# Designing a minibinder against a Brevibacterium siderophore reductase

A phenylalanine stands on a strand of the target, in a site that mixes nonpolar side chains with charged loops. The target is an NADPH-dependent ferric siderophore reductase from Brevibacterium, a protein with FAD-binding and SIP domains.

Target sequence: MSTLAMDPTMTGTDRPLAPTAPRPVFRSDHAPQRENARNATFRFDTSPRVLTVVKSLRLSDALMRIRFRADDGFAEFPSISPDDHLKLFFDVDEHGEPVLPTVADGRFSIRGLTHRDFTIRWFDSASRTVDIDFVLHTHGVAGHWAAAAQPGDRLASMGPRGTYLVKDTFDWYVLAADDTALPALARWAESLPEGTAATAYVEVDSAASQIALPTRADLTVRWLHRGDAEPGTTTLLADAVMEHDFTNPNGYVWAAGEAMSIKSLRCFLTFRTLLTRDNWTVDGYWRRGVAAFDRTLRGRACPQCEAPAP

Starting minibinder, 69 residues: MIRLRLYMTTRPEDGDAAYYYFEIIRRALLRQFSGHSGHSGDSDDYEFEMSYERDDDNLYIYITIRRRR

Predicted complex (target, then binder):
């Protein structure tokens, strides 16, 4: 198993959950100085779990929230960032039971499994529950499954594999999402400190697909309606973000959605603003016409500009 | 009680950078325990402690989260 293809959190590490020697301990009421915080990527240990549907809640024409209960082990990893995600597996065996990732050569293997990544919308470790929001108006396996899900239905899951912590002290935040990224954008809105200046650009088909975005931030929301256009065929989201005022470089841009429709934002943010690569994430959650889109397919040259994409 | 490990690859020249990450982790955890997303109750119902170690390859951060009695 190569390091390029595998995340150490997918391999079941031996490292103990506690340090091997005494270390300084920080408690919740004692913290280092805030101004030293930096954005950072961390990984979690992870293992497969079975999730059982508790209930479903229709949030809008486009979104279904499903609450799951995990059988074992869920309490060992809380989610800590807005775009943390689980991998859900949709395969069933001849008896209708979920097919879990298996151990091959001491590592968990997802090869050959039908899987998709989903935002951890909300969770509670004490009750071992997690909420996942599903986009309904798709032809994909996940939307069909979610539309038909009943209490007691089960899925295999794995993760979260990692988390990207973004400091909450930027002067402003721009959040951009299509339907698939709207759950993470909602977590972003909930996570920003009171009074933080933020603007959300959200592409949905119509007003009937809008959801409430509770927040303590000073958030302006711009809903972008694609109407009869198919998801992934417009430039609405990228165009709206490109019209935003980026003259203050002490901010952060988080954008996620259909990979090809938002790809131009990487070139724009790199070459047309004073932002640096630590000031933005532009992440393809899916690609139109591609099942099980591999989110690691980035860094290729952008055809809309003469420099390689970051 | 919840116990978890976070880790990241570090370089030898990074020094003792763990203090720079504690603030961002602390703030994220406090938001989770405020009752707005992620957990039942509010942040006063929970306490957490963090410690760390590093080797040549990685910084490890250890977190224990307990419900107050």
């Amino acid at each position: 198993m190569s390091t390029l293809a595998m995340d150490p959190t997918m391999t079941g590490t031996d490292r103990p959950l506690a340090p091997t020697a005494p270390r300084p301990v920080f408690r919740s009421d004692h913290a280092p100085q805030r101004e030293n915080a930096r954005n950072a990527t961390f990984r979690f240990d992870t293992s497969p779990r079975v999730l059982t549907v508790v209930k479903s809640l229709r949030l809008s024409d486009a979104l279904m929230r499903i609450r799951f209960r995990a059988d074992d082990g869920f309490a060992e990893f809380p989610s800590i960032s807005p775009d943390d995600h689980l991998k859900l597996f949709f395969d069933v065996d001849e008896h209708g039971e979920p097919v879990l990732p298996t151990v091959a050569d001491g590592r968990f293997s997802i090869r050959g499994l039908t899987h998709r990544d989903f935002t951890i919308r909300w969770f509670d470790s004490a009750s071992r529950t997690v909420d996942i929001d599903f986009v309904l108006h798709t032809h994909g396996v996940a939307g069909h499954w979610a539309a038909a899900a009943q209490p007691g239905d089960r899925l295999a899951s794995m993760g979260p594999r990692g988390t990207y912590l973004v400091k909450d002290t930027f002067d402003w935040y721009v959040l951009a999402a299509d339907d698939t990224a709207l759950p993470a954008l909602a977590r972003w809105a909930e996570s920003l400190p009171e009074g933080t200046a933020a603007t959300a650009y959200v592409e949905v088909d119509s007003a009937a697909s809008q959801i409430a975005l509770p927040t303590r931030a000073d958030l302006t929301v711009r809903w972008l309606h694609r109407g009869d256009a198919e998801p992934g065929t417009t430039t609405l989201l990228a165009d709206a973000v490109m019209e935003h005022d980026f003259t203050n470089p002490n901010g952060y841009v988080w954008a996620a959605g259909e990979a090809m429709s938002i790809k131009s934002l990487r070139c724009f943010l790199t070459f047309r603003t004073l932002l640096t690569r630590d000031n933005w994430t532009v992440d393809g959650y899916w690609r139109r016409g591609v099942a099980a889109f591999d989110r690691t397919l980035r860094g290729r040259a952008c055809p809309q500009c003469e420099a390689p994409a970051p | 009680m919840i116990r978890l490990r976070l880790y990241m690859t570090t370089r030898p020249e990074d020094g003792d950078a763990a203090y720079y990450y504690f603030e961002i982790i602390r703030r994220a955890l406090l938001r989770q325990f405020s009752g707005h997303s992620g957990h039942s109750g509010d942040s006063d119902d929970y306490e957490f402690e963090m410690s760390y170690e590093r080797d040549d390859d990685n910084l490890y951060i250890y977190i224990t989260i307990r419900r107050r009695r």

All structures and binding outcomes here are computed predictions, and none comes from an experiment.

That phenylalanine is the target's Phe42. In the starting model, the binder meets it with Leu6 and Met8 from its first strand, Tyr21 and Ile25 from its helix, and Ile61 from its third strand. Each candidate makes one edit to the running best, which is initially the starting design.

## 1. Glu53Lys

What does reversing a charge on the binder's second strand do?

Result: Glu53Lys leaves predicted affinity about the same. The glutamate rests against the target's Arg23, whereas the lysine has no lasting partner. The binder shifts and picks up contacts with the target's Ala37 and Asp124, which may offset the loss. The edit is not kept.

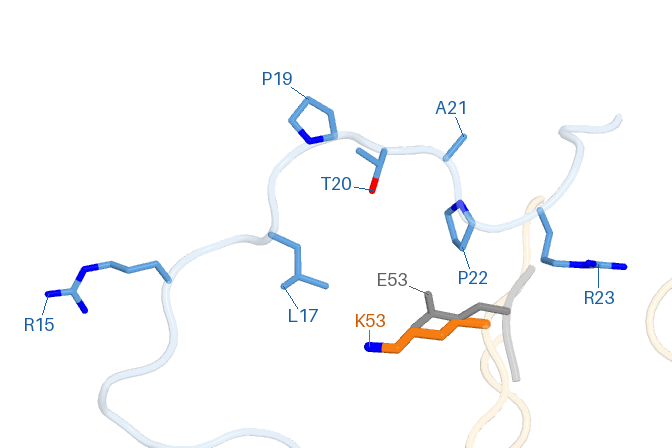
Glu53Lys, with the old side chain in gray, the new one in orange, and target residues including Arg15, Pro22 and Arg23 in blue. In every panel, a dashed line is a polar contact in that particular model; the description keeps to bonds found in a majority of the models.

## 2. Ile25Phe

How does an aromatic ring fare in place of this helix isoleucine?

Result: Ile25Phe is predicted to bind worse and is dropped. Isoleucine touches the target's Phe42 and Leu165. Phenylalanine also reaches the target's Ile80 and Thr163, but the binder adopts a different pose, suggesting that the ring is too bulky for the original fit.

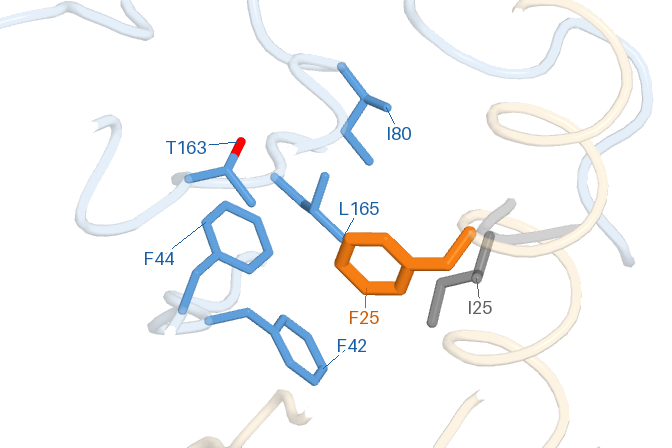
Ile25Phe near the target's Phe42, Ile80, Thr163 and Leu165, with the old binder overlaid on the new pose.

## 3. Met8Asp

What follows when a first-strand methionine becomes a short, acidic residue?

Result: Predicted affinity decreases with Met8Asp, so methionine stays. It lies against the target's Phe42, while aspartate only grazes the neighbouring Thr41. The binder shifts, and its Arg5 loses a salt bridge to the target's Asp45. A carboxylate is probably a poor substitute for a nonpolar chain beside an aromatic ring.

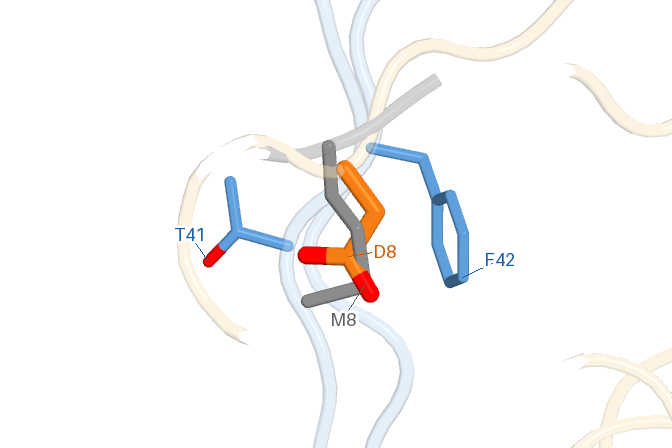
Met8Asp beside the target's Thr41 and Phe42.

## 4. Arg54Leu

What happens when leucine replaces an arginine on the second strand?

Result: The Arg54Leu candidate is predicted to bind worse and is set aside. Neither side chain holds a stable contact with the target, yet the binder settles into a different pose. The contacts do not explain this outcome.

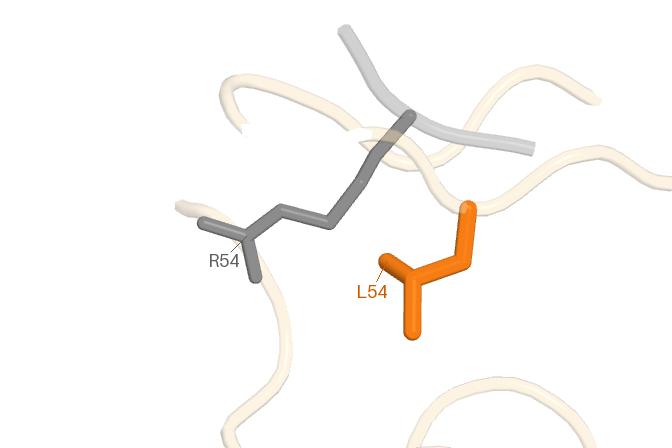
Arg54Leu, with no target residue near enough to draw.

## 5. Tyr20Asp

How does the helix respond to trading a ring for a negative charge?

Result: With Tyr20Asp, predicted affinity is essentially unchanged. Tyrosine leans on the target's Asn36. In a shifted pose, aspartate instead forms a salt bridge with the target's Arg34 and touches its Ala37. One interaction seems to substitute for another, and the running best stands.

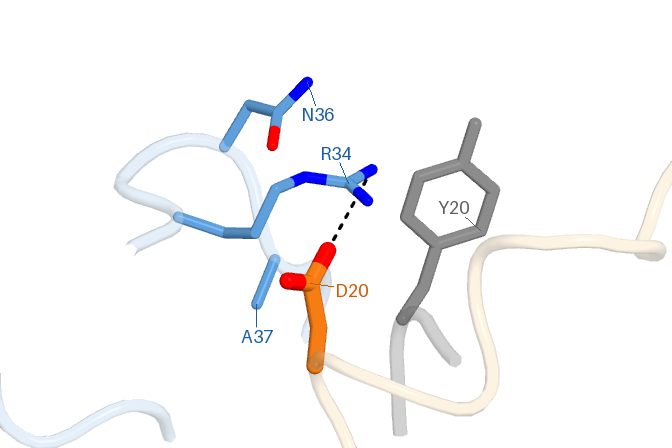
Tyr20Asp with the target's Arg34, Asn36 and Ala37.

## 6. Tyr21Leu

What does leucine do in place of the next tyrosine along the helix?

Result: Tyr21Leu is predicted to bind far worse and is discarded. Tyrosine sits against the target's Ala40 and Phe42, but the leucine variant cannot be placed reliably, so its contacts are unknown. The loss of the ring, the hydroxyl or both could be responsible.

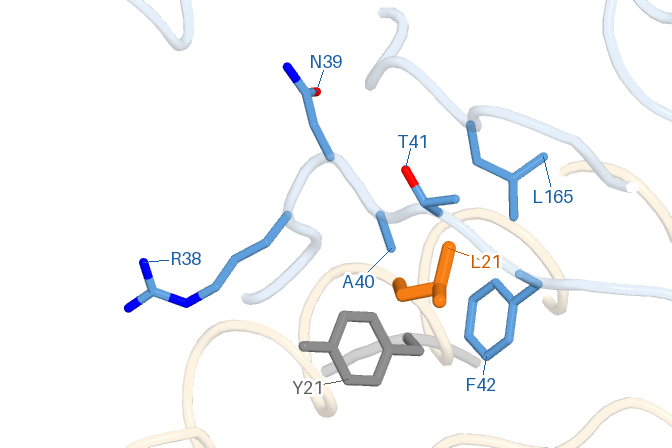
Tyr21Leu overlaid on the earlier pose, near the target's Arg38, Ala40, Phe42 and Leu165.

## 7. Tyr52Asp

What comes of turning a second-strand tyrosine into aspartate?

Result: Tyr52Asp is predicted to bind about as well as the running best and is not adopted. A backbone hydrogen bond to the target's Arg23 disappears, and aspartate finds no steady partner. As the pose shifts, the binder's Arg11 meets the target's Arg38, and the binder's Tyr21 hydrogen-bonds to that residue's backbone, perhaps compensating.

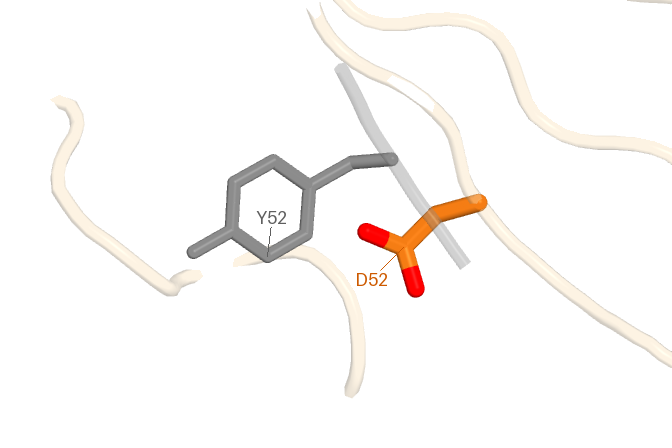
Tyr52Asp, with no target residue within drawing range.

## 8. Ser51Thr

What difference does an extra methyl group make on the second strand?

Result: Predicted affinity holds roughly level with Ser51Thr, and serine stays. Serine only brushes the target's Arg23, Pro24 and Val25, while threonine settles against Val25. The binder's Glu49 stops packing against the target's Arg27, so small gains and losses may cancel.

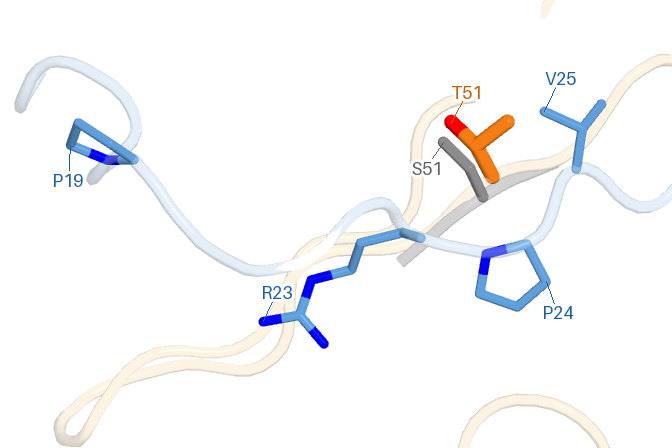
Ser51Thr beside the target's Pro19, Arg23, Pro24 and Val25.

## 9. Ile61Val

What is the effect of shortening a third-strand isoleucine by one carbon?

Result: Predicted affinity decreases sharply, and Ile61Val is rejected. Isoleucine reaches the target's Phe42, whereas the valine variant has no dependable pose. The missing carbon may be needed to cover that ring or to support the binder's own fold.

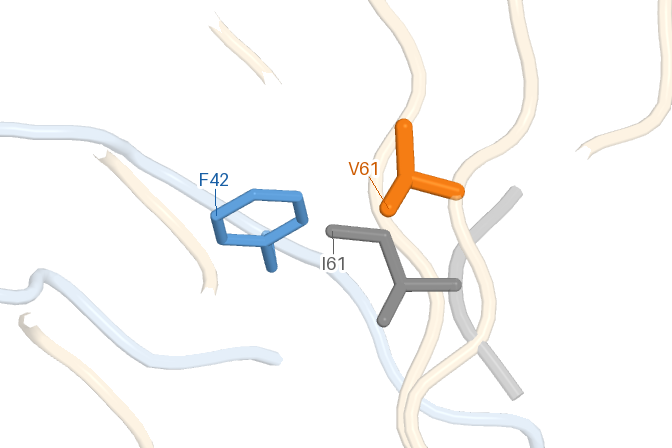
Ile61Val overlaid on the earlier pose, beside the target's Phe42.

## 10. Tyr21Phe

What happens when this helix tyrosine keeps its ring and gives up its hydroxyl?

Result: Tyr21Phe is predicted to bind far worse, so tyrosine stays. Phenylalanine could in principle cover the target's Ala40 and Phe42 as tyrosine does, yet no reliable pose emerges. Leucine also lacks the hydroxyl, which points to that group. The hydrogen bond to the target's Arg38 backbone in candidate 7 suggests a role for it, although the starting model lacks that bond.

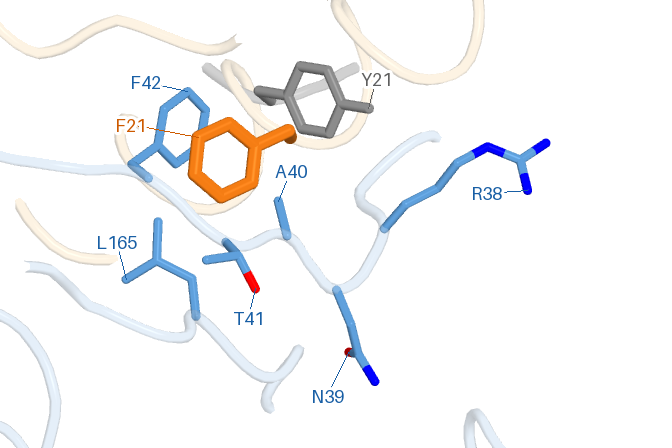
Tyr21Phe overlaid on the earlier pose, near the target's Arg38, Ala40, Phe42 and Leu165.

## 11. Tyr7Trp

How does a larger aromatic side chain fare on the first strand?

Result: Tyr7Trp is predicted to bind better and becomes the running best. Both residues lie against the target's Arg43 and share a backbone-to-backbone hydrogen bond with it. The pose shifts, bringing the binder's Met8 onto the target's Ala40 and giving the binder's Thr9 a backbone hydrogen bond to the target's Arg38. Some helix contacts are lost, so the gain may come from better seating of the strand.

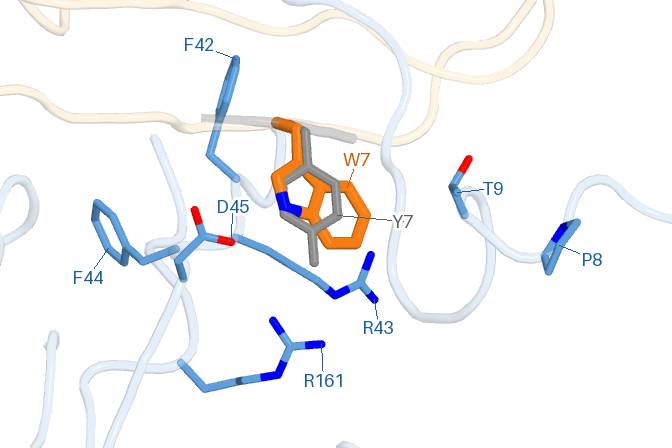
Tyr7Trp among target residues including Phe42, Arg43, Phe44 and Asp45.

## 12. Ile25Val

With the binder's Trp7 in place, what does a smaller branched residue do in the helix?

Result: Ile25Val lowers predicted affinity and is not kept. Isoleucine presses against the target's Leu165, while valine only skims that residue and the target's Ile80. The binder shifts, losing the bond from its Thr9 to the target's Arg38. Valine appears too short to fill this space.

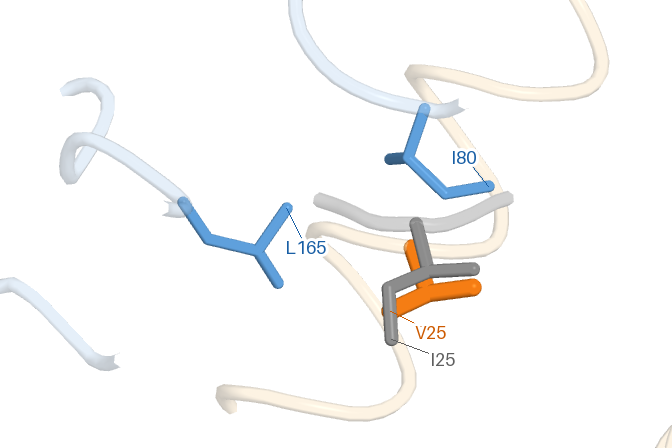
Ile25Val near the target's Ile80 and Leu165, with the old binder overlaid on the new pose.

## 13. Tyr20Phe

What follows from removing the hydroxyl at helix position 20?

Result: Predicted affinity increases, and Tyr20Phe joins Tyr7Trp in the running best. Before the edit, tyrosine touches the target's Pro32, Arg34, Ala37, Lys167 and Asp168, hydrogen-bonding to the last. Phenylalanine keeps the contacts with Arg34, Ala37 and Lys167.

In the shifted pose, the target's Asp168 gains a salt bridge with the binder's Arg31, and the binder's Tyr21 reaches the target's Leu165. Removing the hydroxyl may free the aspartate for a charged partner and let the helix settle.

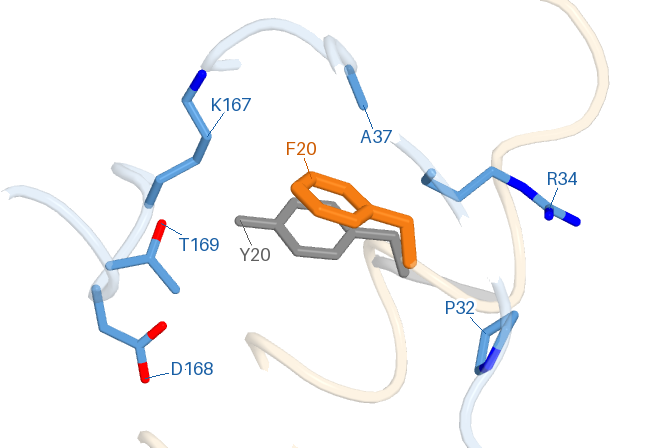
Tyr20Phe among target residues including Arg34, Ala37, Lys167 and Asp168.

## 14. Asp56Gly

What does glycine do in place of an aspartate in a binder loop?

Result: Asp56Gly makes no clear difference to predicted affinity and is not carried forward. Neither residue engages the target steadily. Contacts appear elsewhere, including the binder's Phe20 with the target's Glu35 and Asn36, but bring no evident benefit.

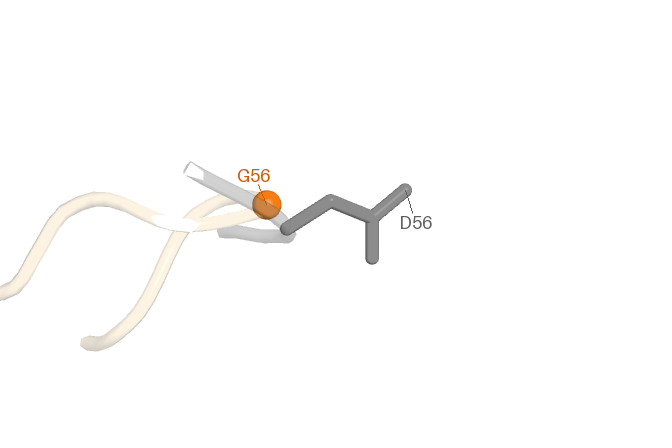
Asp56Gly, with no target residue close enough to show.

## 15. Ile25Val

How does valine fare at this helix position once the binder carries both Trp7 and Phe20?

Result: Ile25Val is again predicted to bind worse, and isoleucine stays. Isoleucine now spans the target's Ile80 and Leu165, while valine reaches only Leu165. The pose shifts, and the binder's Thr9 again loses its bond to the target's Arg38. Together with candidate 2, this suggests a narrow preference for size.

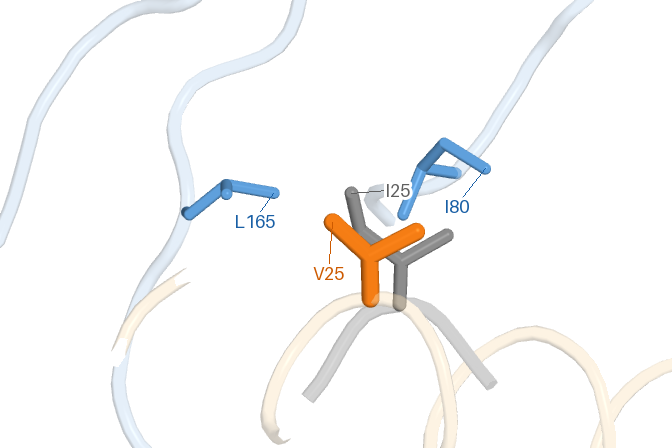
Ile25Val beside the target's Ile80 and Leu165.

## 16. Arg11Leu

What happens when an arginine in the loop before the helix becomes leucine?

Result: Predicted affinity decreases with Arg11Leu, and the edit is dropped. The arginine lies against the target's Arg38, placing like charges together. Leucine keeps the contact without the repulsion, so that pairing does not explain the decrease. Arginine may help shape the binder's loop.

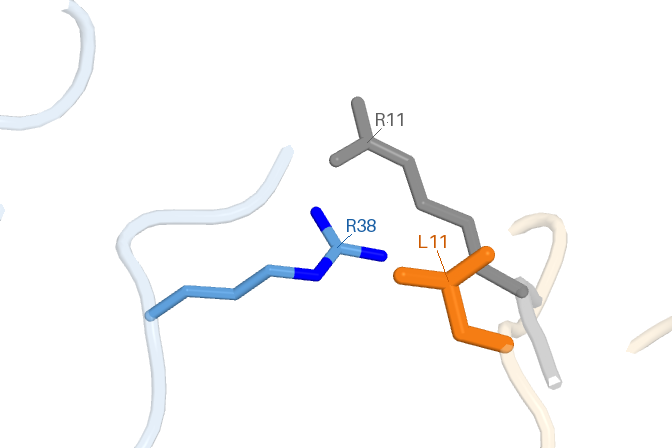
Arg11Leu next to the target's Arg38.

## The final design

The overall best is candidate 13, which carries Tyr7Trp and Tyr20Phe. It is predicted to bind far better than the start, and its interface is modelled with confidence.

Final sequence: MIRLRLWMTTRPEDGDAAYFYFEIIRRALLRQFSGHSGHSGDSDDYEFEMSYERDDDNLYIYITIRRRR

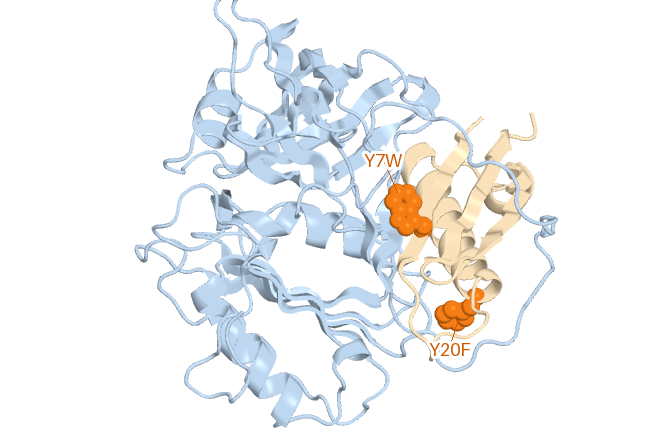
The final complex, with the target in pale blue, the binder in pale orange, and the Tyr7Trp and Tyr20Phe side chains as orange spheres.

## What this target wants from a binder

The predictions favor nonpolar cover for the target's Phe42, supplied by the binder's Leu6, Met8, Tyr21 and Ile61. They also favor a first strand whose backbone pairs with the target's Arg43, with tryptophan preferred over tyrosine at binder position 7.

On the binder's helix, the favored residues are phenylalanine at 20, tyrosine with its hydroxyl at 21, and isoleucine at 25 against the target's Ile80 and Leu165. Salt bridges accompany this packing in the final model, joining the binder's Arg5 to the target's Asp45, the binder's Asp14 to the target's Arg38, and the binder's Arg27 and Arg31 to the target's Asp168. No edit tests those pairs directly.

The predictions argue against aspartate at binder position 8, leucine or phenylalanine at 21, valine or phenylalanine at 25, and valine at 61. Leucine in place of the binder's Arg11 or Arg54 is also disfavored, though the contacts give no reason. The edits tried at binder positions 51, 52, 53 and 56 hardly change predicted affinity, and none of those positions belongs to the final interface.